The starting design is an 83-residue helical minibinder set against the propeptide of Tk-subtilisin, from Thermococcus kodakarensis. All structures here are predicted, and every verdict on binding rests on computed scores, not measurement.

Target: GEQNTIRVIVSVDKAKFNPHEVLGIGGHIVYQFKLIPAVVVDVPANAVGKLKKMPGVEKVEFDHQAVLP

Starting design: QLDLEDLAANAKTAVLMIADQGDEDSPEGRERLKANIRGVIRAIGVEDFKRLLSEVFAEHPEFTEERRARRRALVEEADRELQ

A model of the two together, with the target as the first chain:
């Protein structure tokens, strides 16, 4: 279907990253990992560029959904 | 309860979240974790689940060998419950 949000895994530097800034680009935190320095966020597809530029964001990973029936 | 379409589209993310969850210390937490595992297995199959779990463990050395072993065992248990 039509999607204006995407779910990504964001690797972060915890000293620099502010989770509240995700709200500022129209997204929200889905899950904050306990054991790795990362978060799962939902963001508008057009905000991925802003997300990658946020202080403390080191990597943004998309889930690779190669197979759908 | 998660939607099968969302799980299929976000399977690696779901497996990584399962690897990170620490609720196995209580009976309620353990059952919740198994239910999550069963949901993902229903969506993508146990073989793809195991492959993704191995991938996320390889990518994230923060997961101890004890946690890896406990999670793999829980996957086997959850898979048996679907049989």

The binder's first helix lies across the target's strands. At one end, the backbone of Ala11, Lys12 and Thr13 hydrogen-bonds to target Asp63, as does the Thr13 side chain. In the middle, Thr13, Leu16 and Met17 cover a hydrophobic patch that includes target Ile9, Phe33 and Val40. At the far end, Asp20 hydrogen-bonds to target Tyr31 and to the backbone of target Lys34 and Leu35. Binder residues His60, Glu62, Phe63 and Arg67 rest against target Leu35 and Ile36.

This is the first working design, the best so far, on which mutations are made until another scores above it. Residues belong to the binder unless marked as the target's.

## Design 1: Glu47Asp

Glu47Asp, in the third helix, scores level with the working design and is not kept. Neither residue makes steady contact with the target, and the shorter side chain preserves the charge.

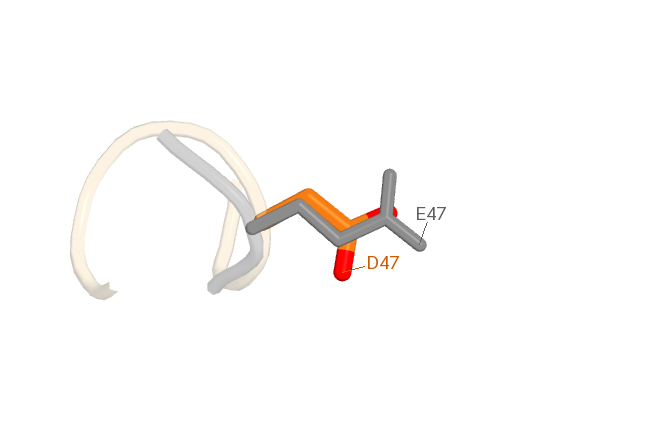
Glu47Asp, with no target residue near enough to draw; close-ups show old side chains in gray, new ones in orange and target residues in blue. Throughout, dashed lines are the polar contacts of just the one model drawn; the text counts only contacts that most of the models share.

## Design 2: Asn10Tyr/Thr13Ile/Asp20Glu

Asn10Tyr/Thr13Ile/Asp20Glu scores below the working design. Tyr10, just before the first helix, lies against target Arg7 as asparagine did, and Glu20 retains the aspartate's hydrogen bonds. Ile13 adds packing on target Arg7 but has no hydroxyl to offer target Asp63. That missing bond is a plausible cost, though the three mutations cannot be separated.

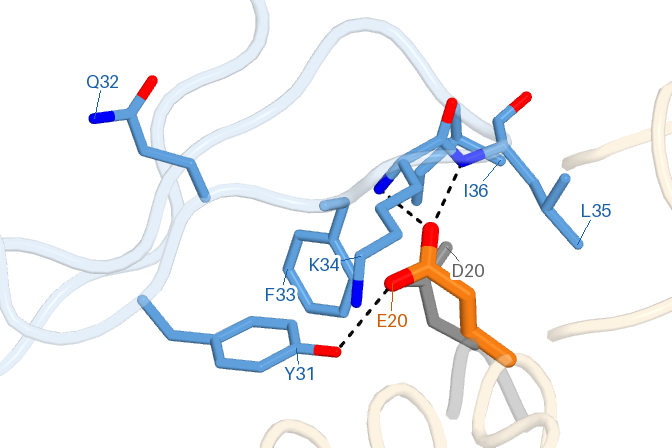
Asp20Glu beside target Tyr31, Phe33, Lys34 and Leu35.

## Design 3: Glu62Pro/Phe63Ala/Arg67Lys

With Glu62Pro/Phe63Ala/Arg67Lys, the design falls far below the working design. It cannot be placed reliably on the target, so its contacts are unknown. The original residues, in the loop before the fourth helix and in that helix, covered target Leu35 and Ile36. Removing an aromatic ring and constraining the loop with proline may undo that cover.

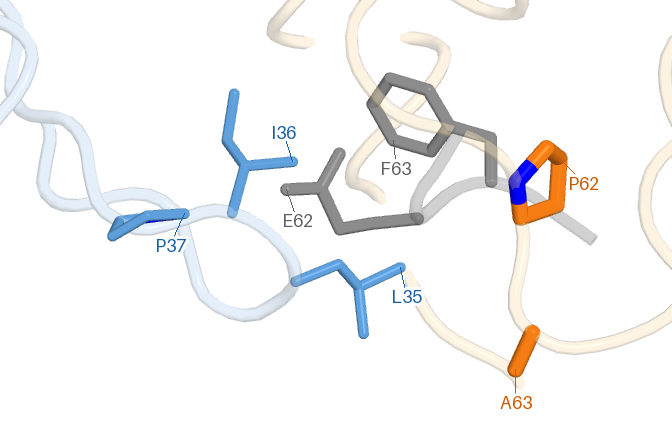
Glu62Pro and Phe63Ala near target Leu35, Ile36 and Pro37.

## Design 4: Gln21Arg

Gln21Arg scores far below the working design. Gln21, in the first helix, only grazed target Tyr31, yet the variant has no dependable docked position. A long, positive side chain may be unwelcome near target Lys34, but the slight original contact does not explain so large a drop.

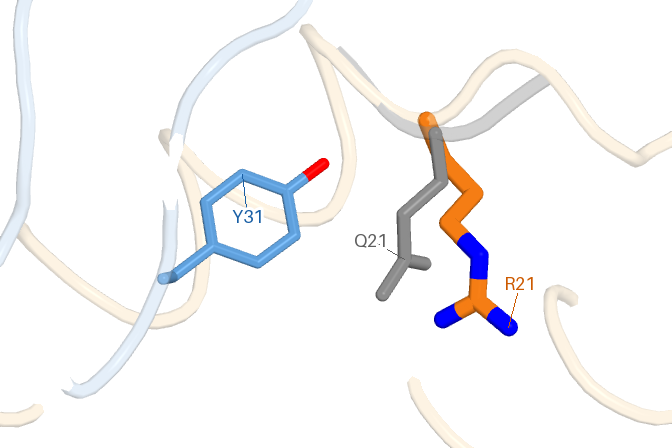
Gln21Arg near target Tyr31, with the variant laid onto the earlier pose.

## Design 5: Ala9Glu/Thr13Ser/Phe63Leu

Ala9Glu/Thr13Ser/Phe63Leu lands far below the working design, and its placement is uncertain. Loop residue Ala9 brushed target Asp63 and Gln65, so glutamate could bring like charges together. Serine lacks the methyl group that threonine offered near target Ile9 and Val40, and leucine replaces the ring on target Leu35. Any of these could contribute.

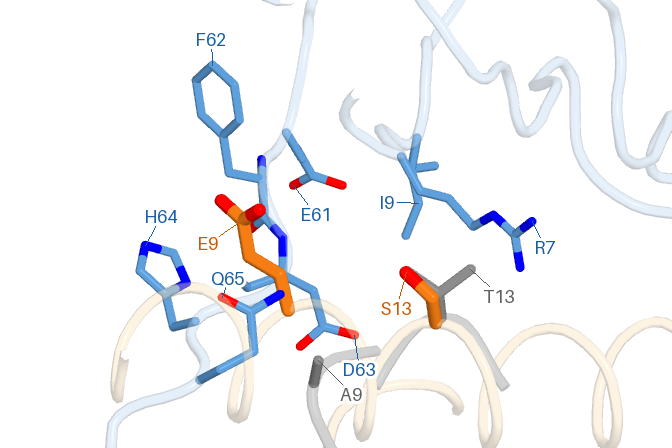
Thr13Ser and Ala9Glu near target Ile9, Asp63 and Gln65, with the variant laid onto the earlier pose.

## Design 6: Gly22Val/His60Tyr/Arg72Leu

Gly22Val/His60Tyr/Arg72Leu scores above the working design and replaces it. In the loop after the first helix, Val22 packs against target Lys34 and Leu35, where glycine made no steady contact. Tyr60 takes over histidine's place on target Ile36, while position 72, in the fourth helix, stays out of the interface.

The binder also shifts: Lys12 gains a salt bridge to target Glu61, while Ala11 loses its bond to target Asp63 and Thr13 and Leu16 give up some packing. Added nonpolar cover on the target's loop may help, but no single mutation can be credited.

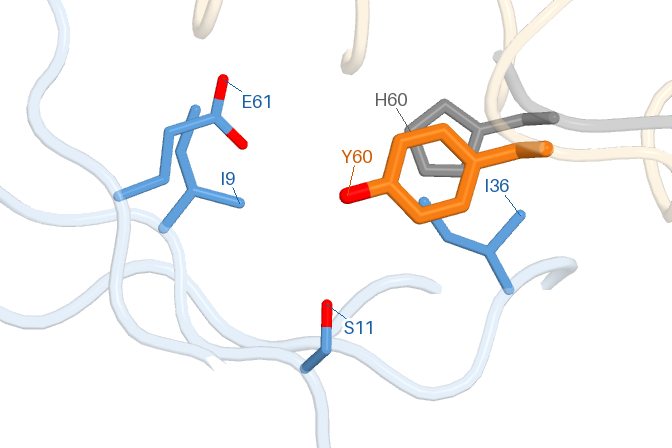
His60Tyr among target Ile9, Ser11, Ile36 and Glu61.

## Design 7: Ala35Ser/Gly39Leu/Arg70Ala

Ala35Ser/Gly39Leu/Arg70Ala scores about even with the working design and is set aside. These sites, in the second and fourth helices, hold no steady target contact before or after, which probably explains their tolerance.

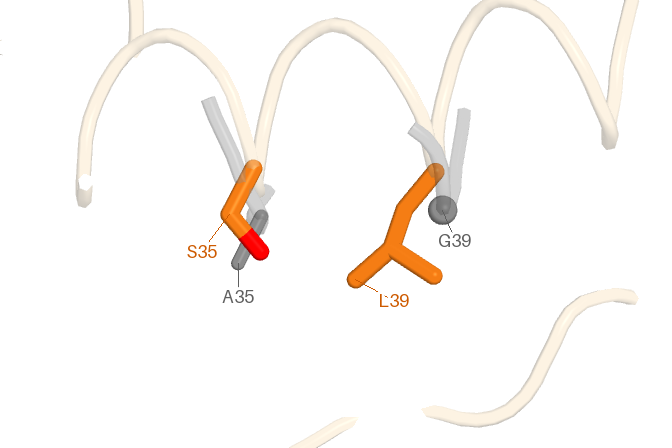
Ala35Ser and Gly39Leu, with no target residue close enough to show.

## Design 8: Glu65Pro

Glu65Pro comes in below the working design. Neither residue at this site in the fourth helix engages the target, but Val22 loses its packing on target Lys34. Proline restricts the backbone and might disturb the neighboring interface loop; the contacts alone give no clear cause.

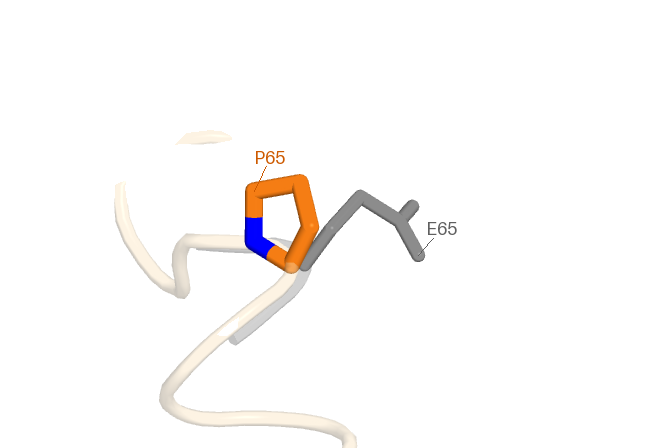
Glu65Pro, with no target residue within drawing range.

## Design 9: Met17Phe/Glu59Ser/Phe63Arg

The score for Met17Phe/Glu59Ser/Phe63Arg is far below the working design's. Phe17 meets target Tyr31 as methionine did. Ser59, in the third helix, gives up a salt bridge to target Lys59, along with a like-charge approach to target Glu61. Phenylalanine at 63 lay on target Leu35 and Ile36, whereas arginine only skims target Leu35 and Pro37, suggesting a poor match to this nonpolar surface. The binder moves, and Asp20 loses its bond to target Tyr31.

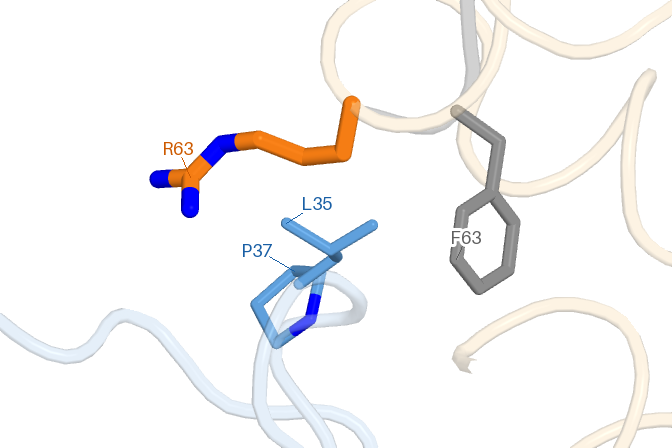
Phe63Arg near target Leu35 and Pro37, with the old binder laid onto the new pose.

## Design 10: Lys34Arg/Gly39Leu/Arg71Leu

Lys34Arg/Gly39Leu/Arg71Leu roughly ties the working design, which stays. All three sites, in the second and fourth helices, remain off the interface. Elsewhere, Asp23 gains a salt bridge to target Lys34 and Gln21 a hydrogen bond to target Tyr31, while Val22 loses its packing. These changes may cancel.

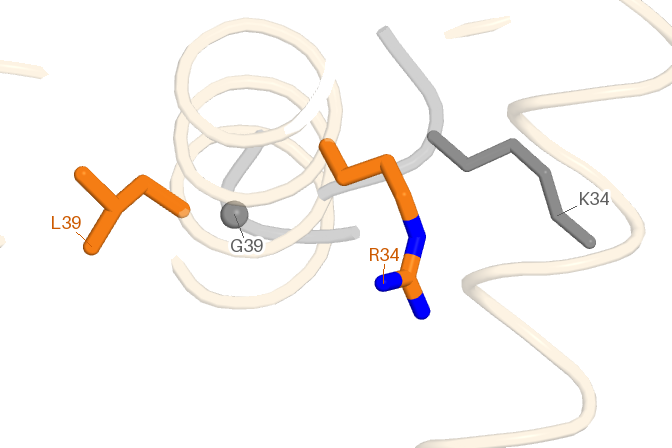
Lys34Arg and Gly39Leu in the binder, with no target residue near enough to draw.

## Design 11: Ala8Val/Lys12Asn/Ala19Asn

Ala8Val/Lys12Asn/Ala19Asn drops far below the working design, with no trustworthy placement. Loop residue Ala8 made no steady contact, and Ala19, in the first helix, barely reached target Leu35. Lys12 packed on target Ile9 and paired with target Glu61, a role that short, neutral asparagine is unlikely to fill. Two asparagines may also weaken the helix.

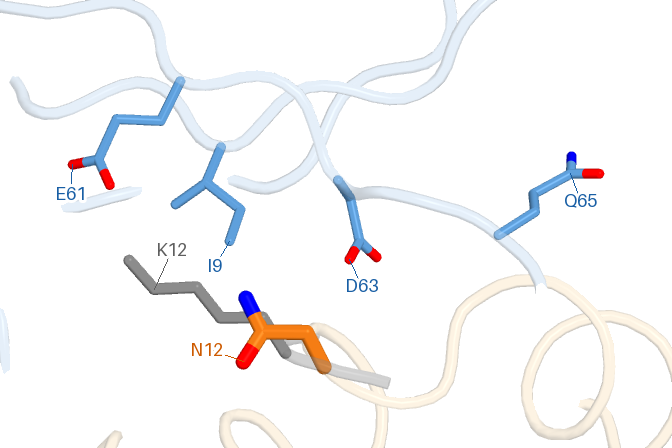
Lys12Asn near target Ile9, Glu61 and Asp63.

## Design 12: Leu7Pro/Asn10Tyr/Arg71Leu

Leu7Pro/Asn10Tyr/Arg71Leu scores far above the working design and is carried forward. Asn10 had only glancing contact with target Arg7 and Asp63; tyrosine packs against both and hydrogen-bonds to the arginine's backbone. Pro7 and Leu71 make no steady contact, but the binder's N-terminal tail now engages: Leu2 rests on target Tyr31, and Asp3 forms a backbone hydrogen bond and a salt bridge with target Arg7. Lys12 and Val22 lose some packing.

Proline may steady the tail while tyrosine anchors it. The gain belongs to the combination, since Asn10Tyr and Arg71Leu each appeared earlier in designs that brought no improvement.

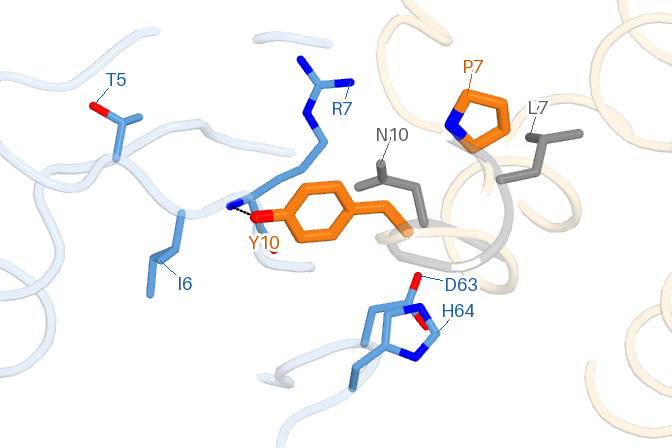
Asn10Tyr and Leu7Pro near target Thr5, Ile6, Arg7 and Asp63.

## Design 13: Val56Ile

Val56Ile scores above the working design and takes its place. Neither residue at this third-helix site contacts the target steadily, yet Gln21 gains a hydrogen bond to target Lys34 and Glu59 a salt bridge to target Lys59. The extra carbon may adjust packing within the binder, an indirect effect the contacts cannot confirm.

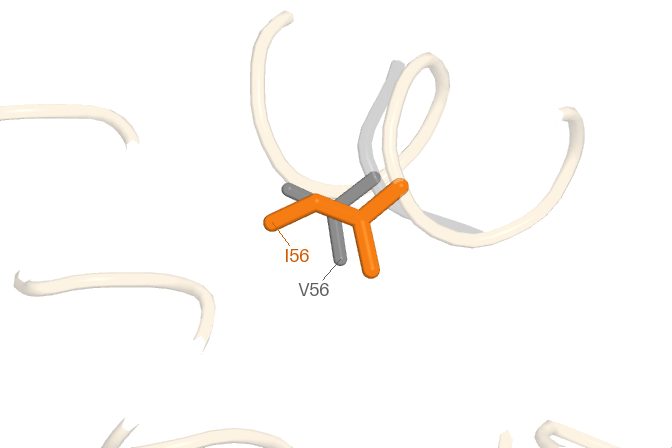
Val56Ile, with no target residue close enough to appear.

## Design 14: Ala11Val/Leu16Val/Glu62Asp

Ala11Val/Leu16Val/Glu62Asp ends up far below the working design. Val11 keeps the backbone bond to target Asp63, and Asp62 still lies on target Leu35 and Ile36. Leu16 spanned target Ile9, Phe33 and Ile36, but the shorter valine reaches only the phenylalanine, probably leaving the patch underfilled. Asp3 also loses its hold on target Arg7.

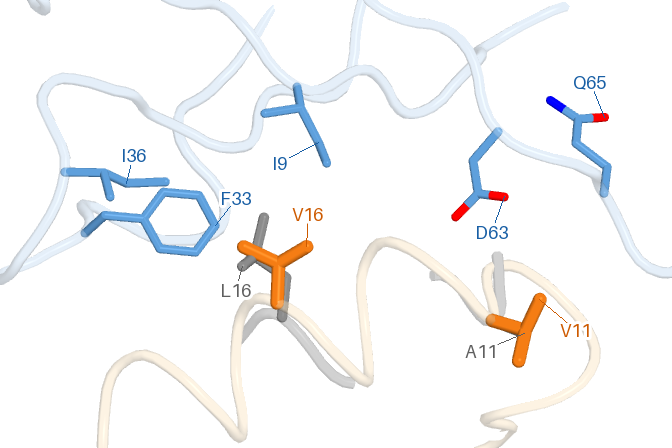
Leu16Val and Ala11Val with target Ile9, Phe33, Ile36 and Asp63.

## Design 15: Asp20Leu

Asp20Leu alone puts the design far below the working design. Leucine packs on target Phe33, Leu35 and Ile36, but cannot reproduce the hydrogen bonds to target Tyr31 and the loop backbone. The binder shifts, and the tail contacts of Leu2 and Asp3 go. Despite its hydrophobic neighbors, this site appears to need an acceptor for the target's backbone NH groups.

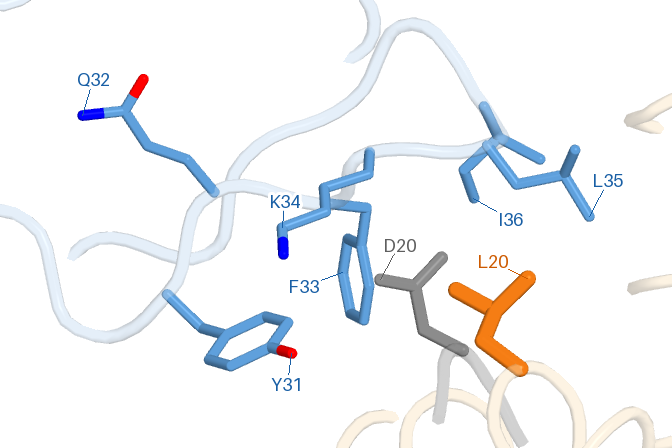
Asp20Leu against target Tyr31, Phe33, Lys34, Leu35 and Ile36.

## Design 16: Thr13Ala/Leu16Arg/Gln21Ser

Thr13Ala/Leu16Arg/Gln21Ser scores far below the working design. Ala13 loses the side-chain bond to target Asp63 and the packing on target Arg7 and Ile9. Ser21 forfeits glutamine's bonds to target Tyr31 and Lys34, and Asp3 lets go of target Arg7. Arg16 keeps leucine's partners and adds a salt bridge to target Glu61, though a charge on the hydrophobic patch may carry its own cost.

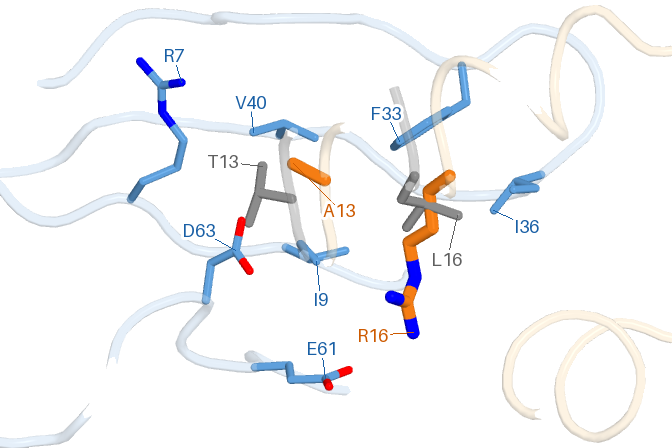
Thr13Ala and Leu16Arg among target Ile9, Phe33, Val40, Glu61 and Asp63.

## Design 17: Leu2Met/Asp20Glu/Gln21Ile

Leu2Met/Asp20Glu/Gln21Ile finishes far below the working design. Met2 leaves target Tyr31, nonpolar Ile21 cannot make glutamine's hydrogen bonds, and Asp3 detaches from target Arg7. Glu20 preserves the aspartate's contacts, so the visible losses lie elsewhere, although its extra length could still strain the fit.

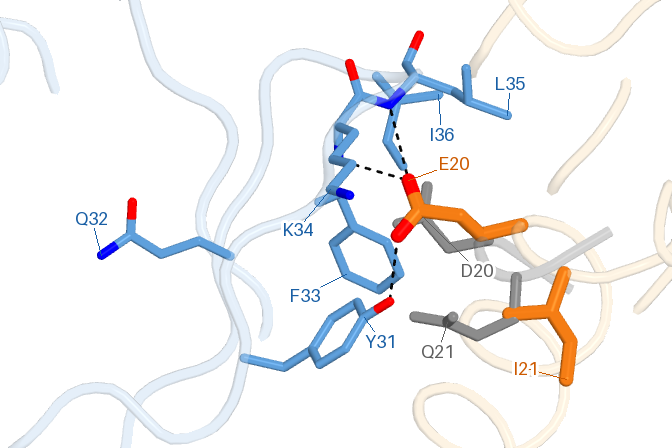
Asp20Glu and Gln21Ile beside target Tyr31, Phe33, Lys34 and Leu35.

## Design 18: Asp20Asn/Asp48Lys/Arg51Asp

Asp20Asn/Asp48Lys/Arg51Asp scores far below the working design. Asn20 keeps the hydrogen bonds but packs only on target Phe33, and a neutral amide is probably a weaker acceptor than a carboxylate. Of the two charge reversals in the third helix, Lys48 just reaches target Gln65 and Ala66, while Asp51 makes no steady contact. Asp3 again loses target Arg7. The cause cannot be pinned on one mutation.

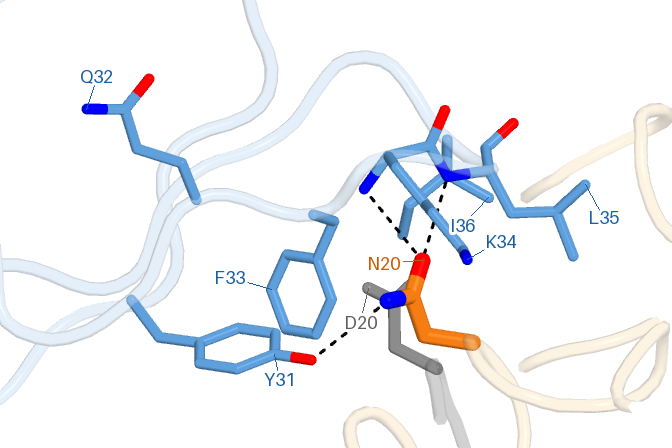
Asp20Asn beside target Tyr31, Phe33, Lys34 and Leu35.

## Design 19: Glu62Asp

Glu62Asp scores on a par with the working design and is not adopted. Either acid in this loop lies against target Leu35 and Ile36. That tolerance suggests the drop in design 14 came from Ala11Val, Leu16Val or both.

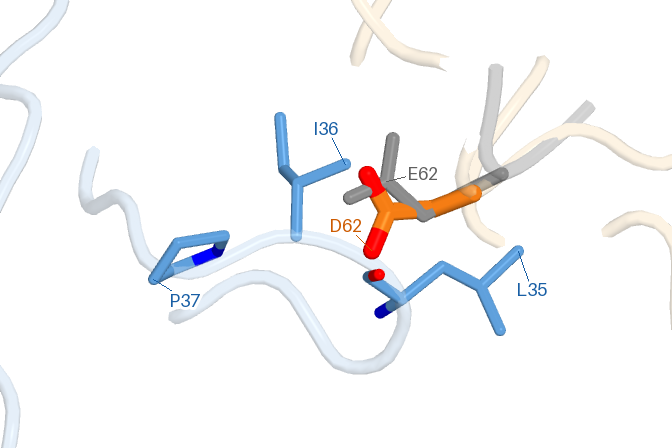
Glu62Asp next to target Leu35, Ile36 and Pro37.

## The final design

Design 13 is the best overall. It carries Leu7Pro/Asn10Tyr/Gly22Val/Val56Ile/His60Tyr/Arg71Leu/Arg72Leu, scores far above the start and has a confidently predicted interface.

Final design: QLDLEDPAAYAKTAVLMIADQVDEDSPEGRERLKANIRGVIRAIGVEDFKRLLSEIFAEYPEFTEERRARLLALVEEADRELQ

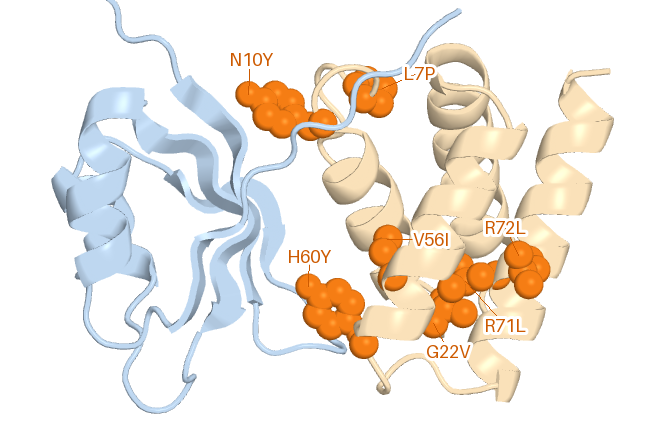
The final complex, with the target in pale blue, the binder in pale orange and the side chains that differ from the start as orange spheres.

The predictions favor a helix with a nonpolar middle and a polar anchor at each end. Backbone groups at positions 11 to 13 and the hydroxyl of Thr13 hold target Asp63, with Lys12 pairing with target Glu61. Leu16 and Met17 cover the patch around target Phe33. Asp20 supplies a short, charged acceptor for target Tyr31 and the backbone of target Lys34 and Leu35, supported by the amide of Gln21.

On the flanks, the predictions favor aromatic Tyr60 and Phe63 over target Ile36 and Leu35, and a tail that brings Tyr10 and acidic Asp3 to target Arg7 and Leu2 to target Tyr31.

They argue most directly against leucine at 20, arginine at 21 and proline at 65. Every design that replaced Thr13, Leu16 or Phe63 also scored lower, though always with other mutations present. Several sites away from the interface tolerate change, but Val56Ile and Glu65Pro show that a residue need not touch the target to alter predicted binding.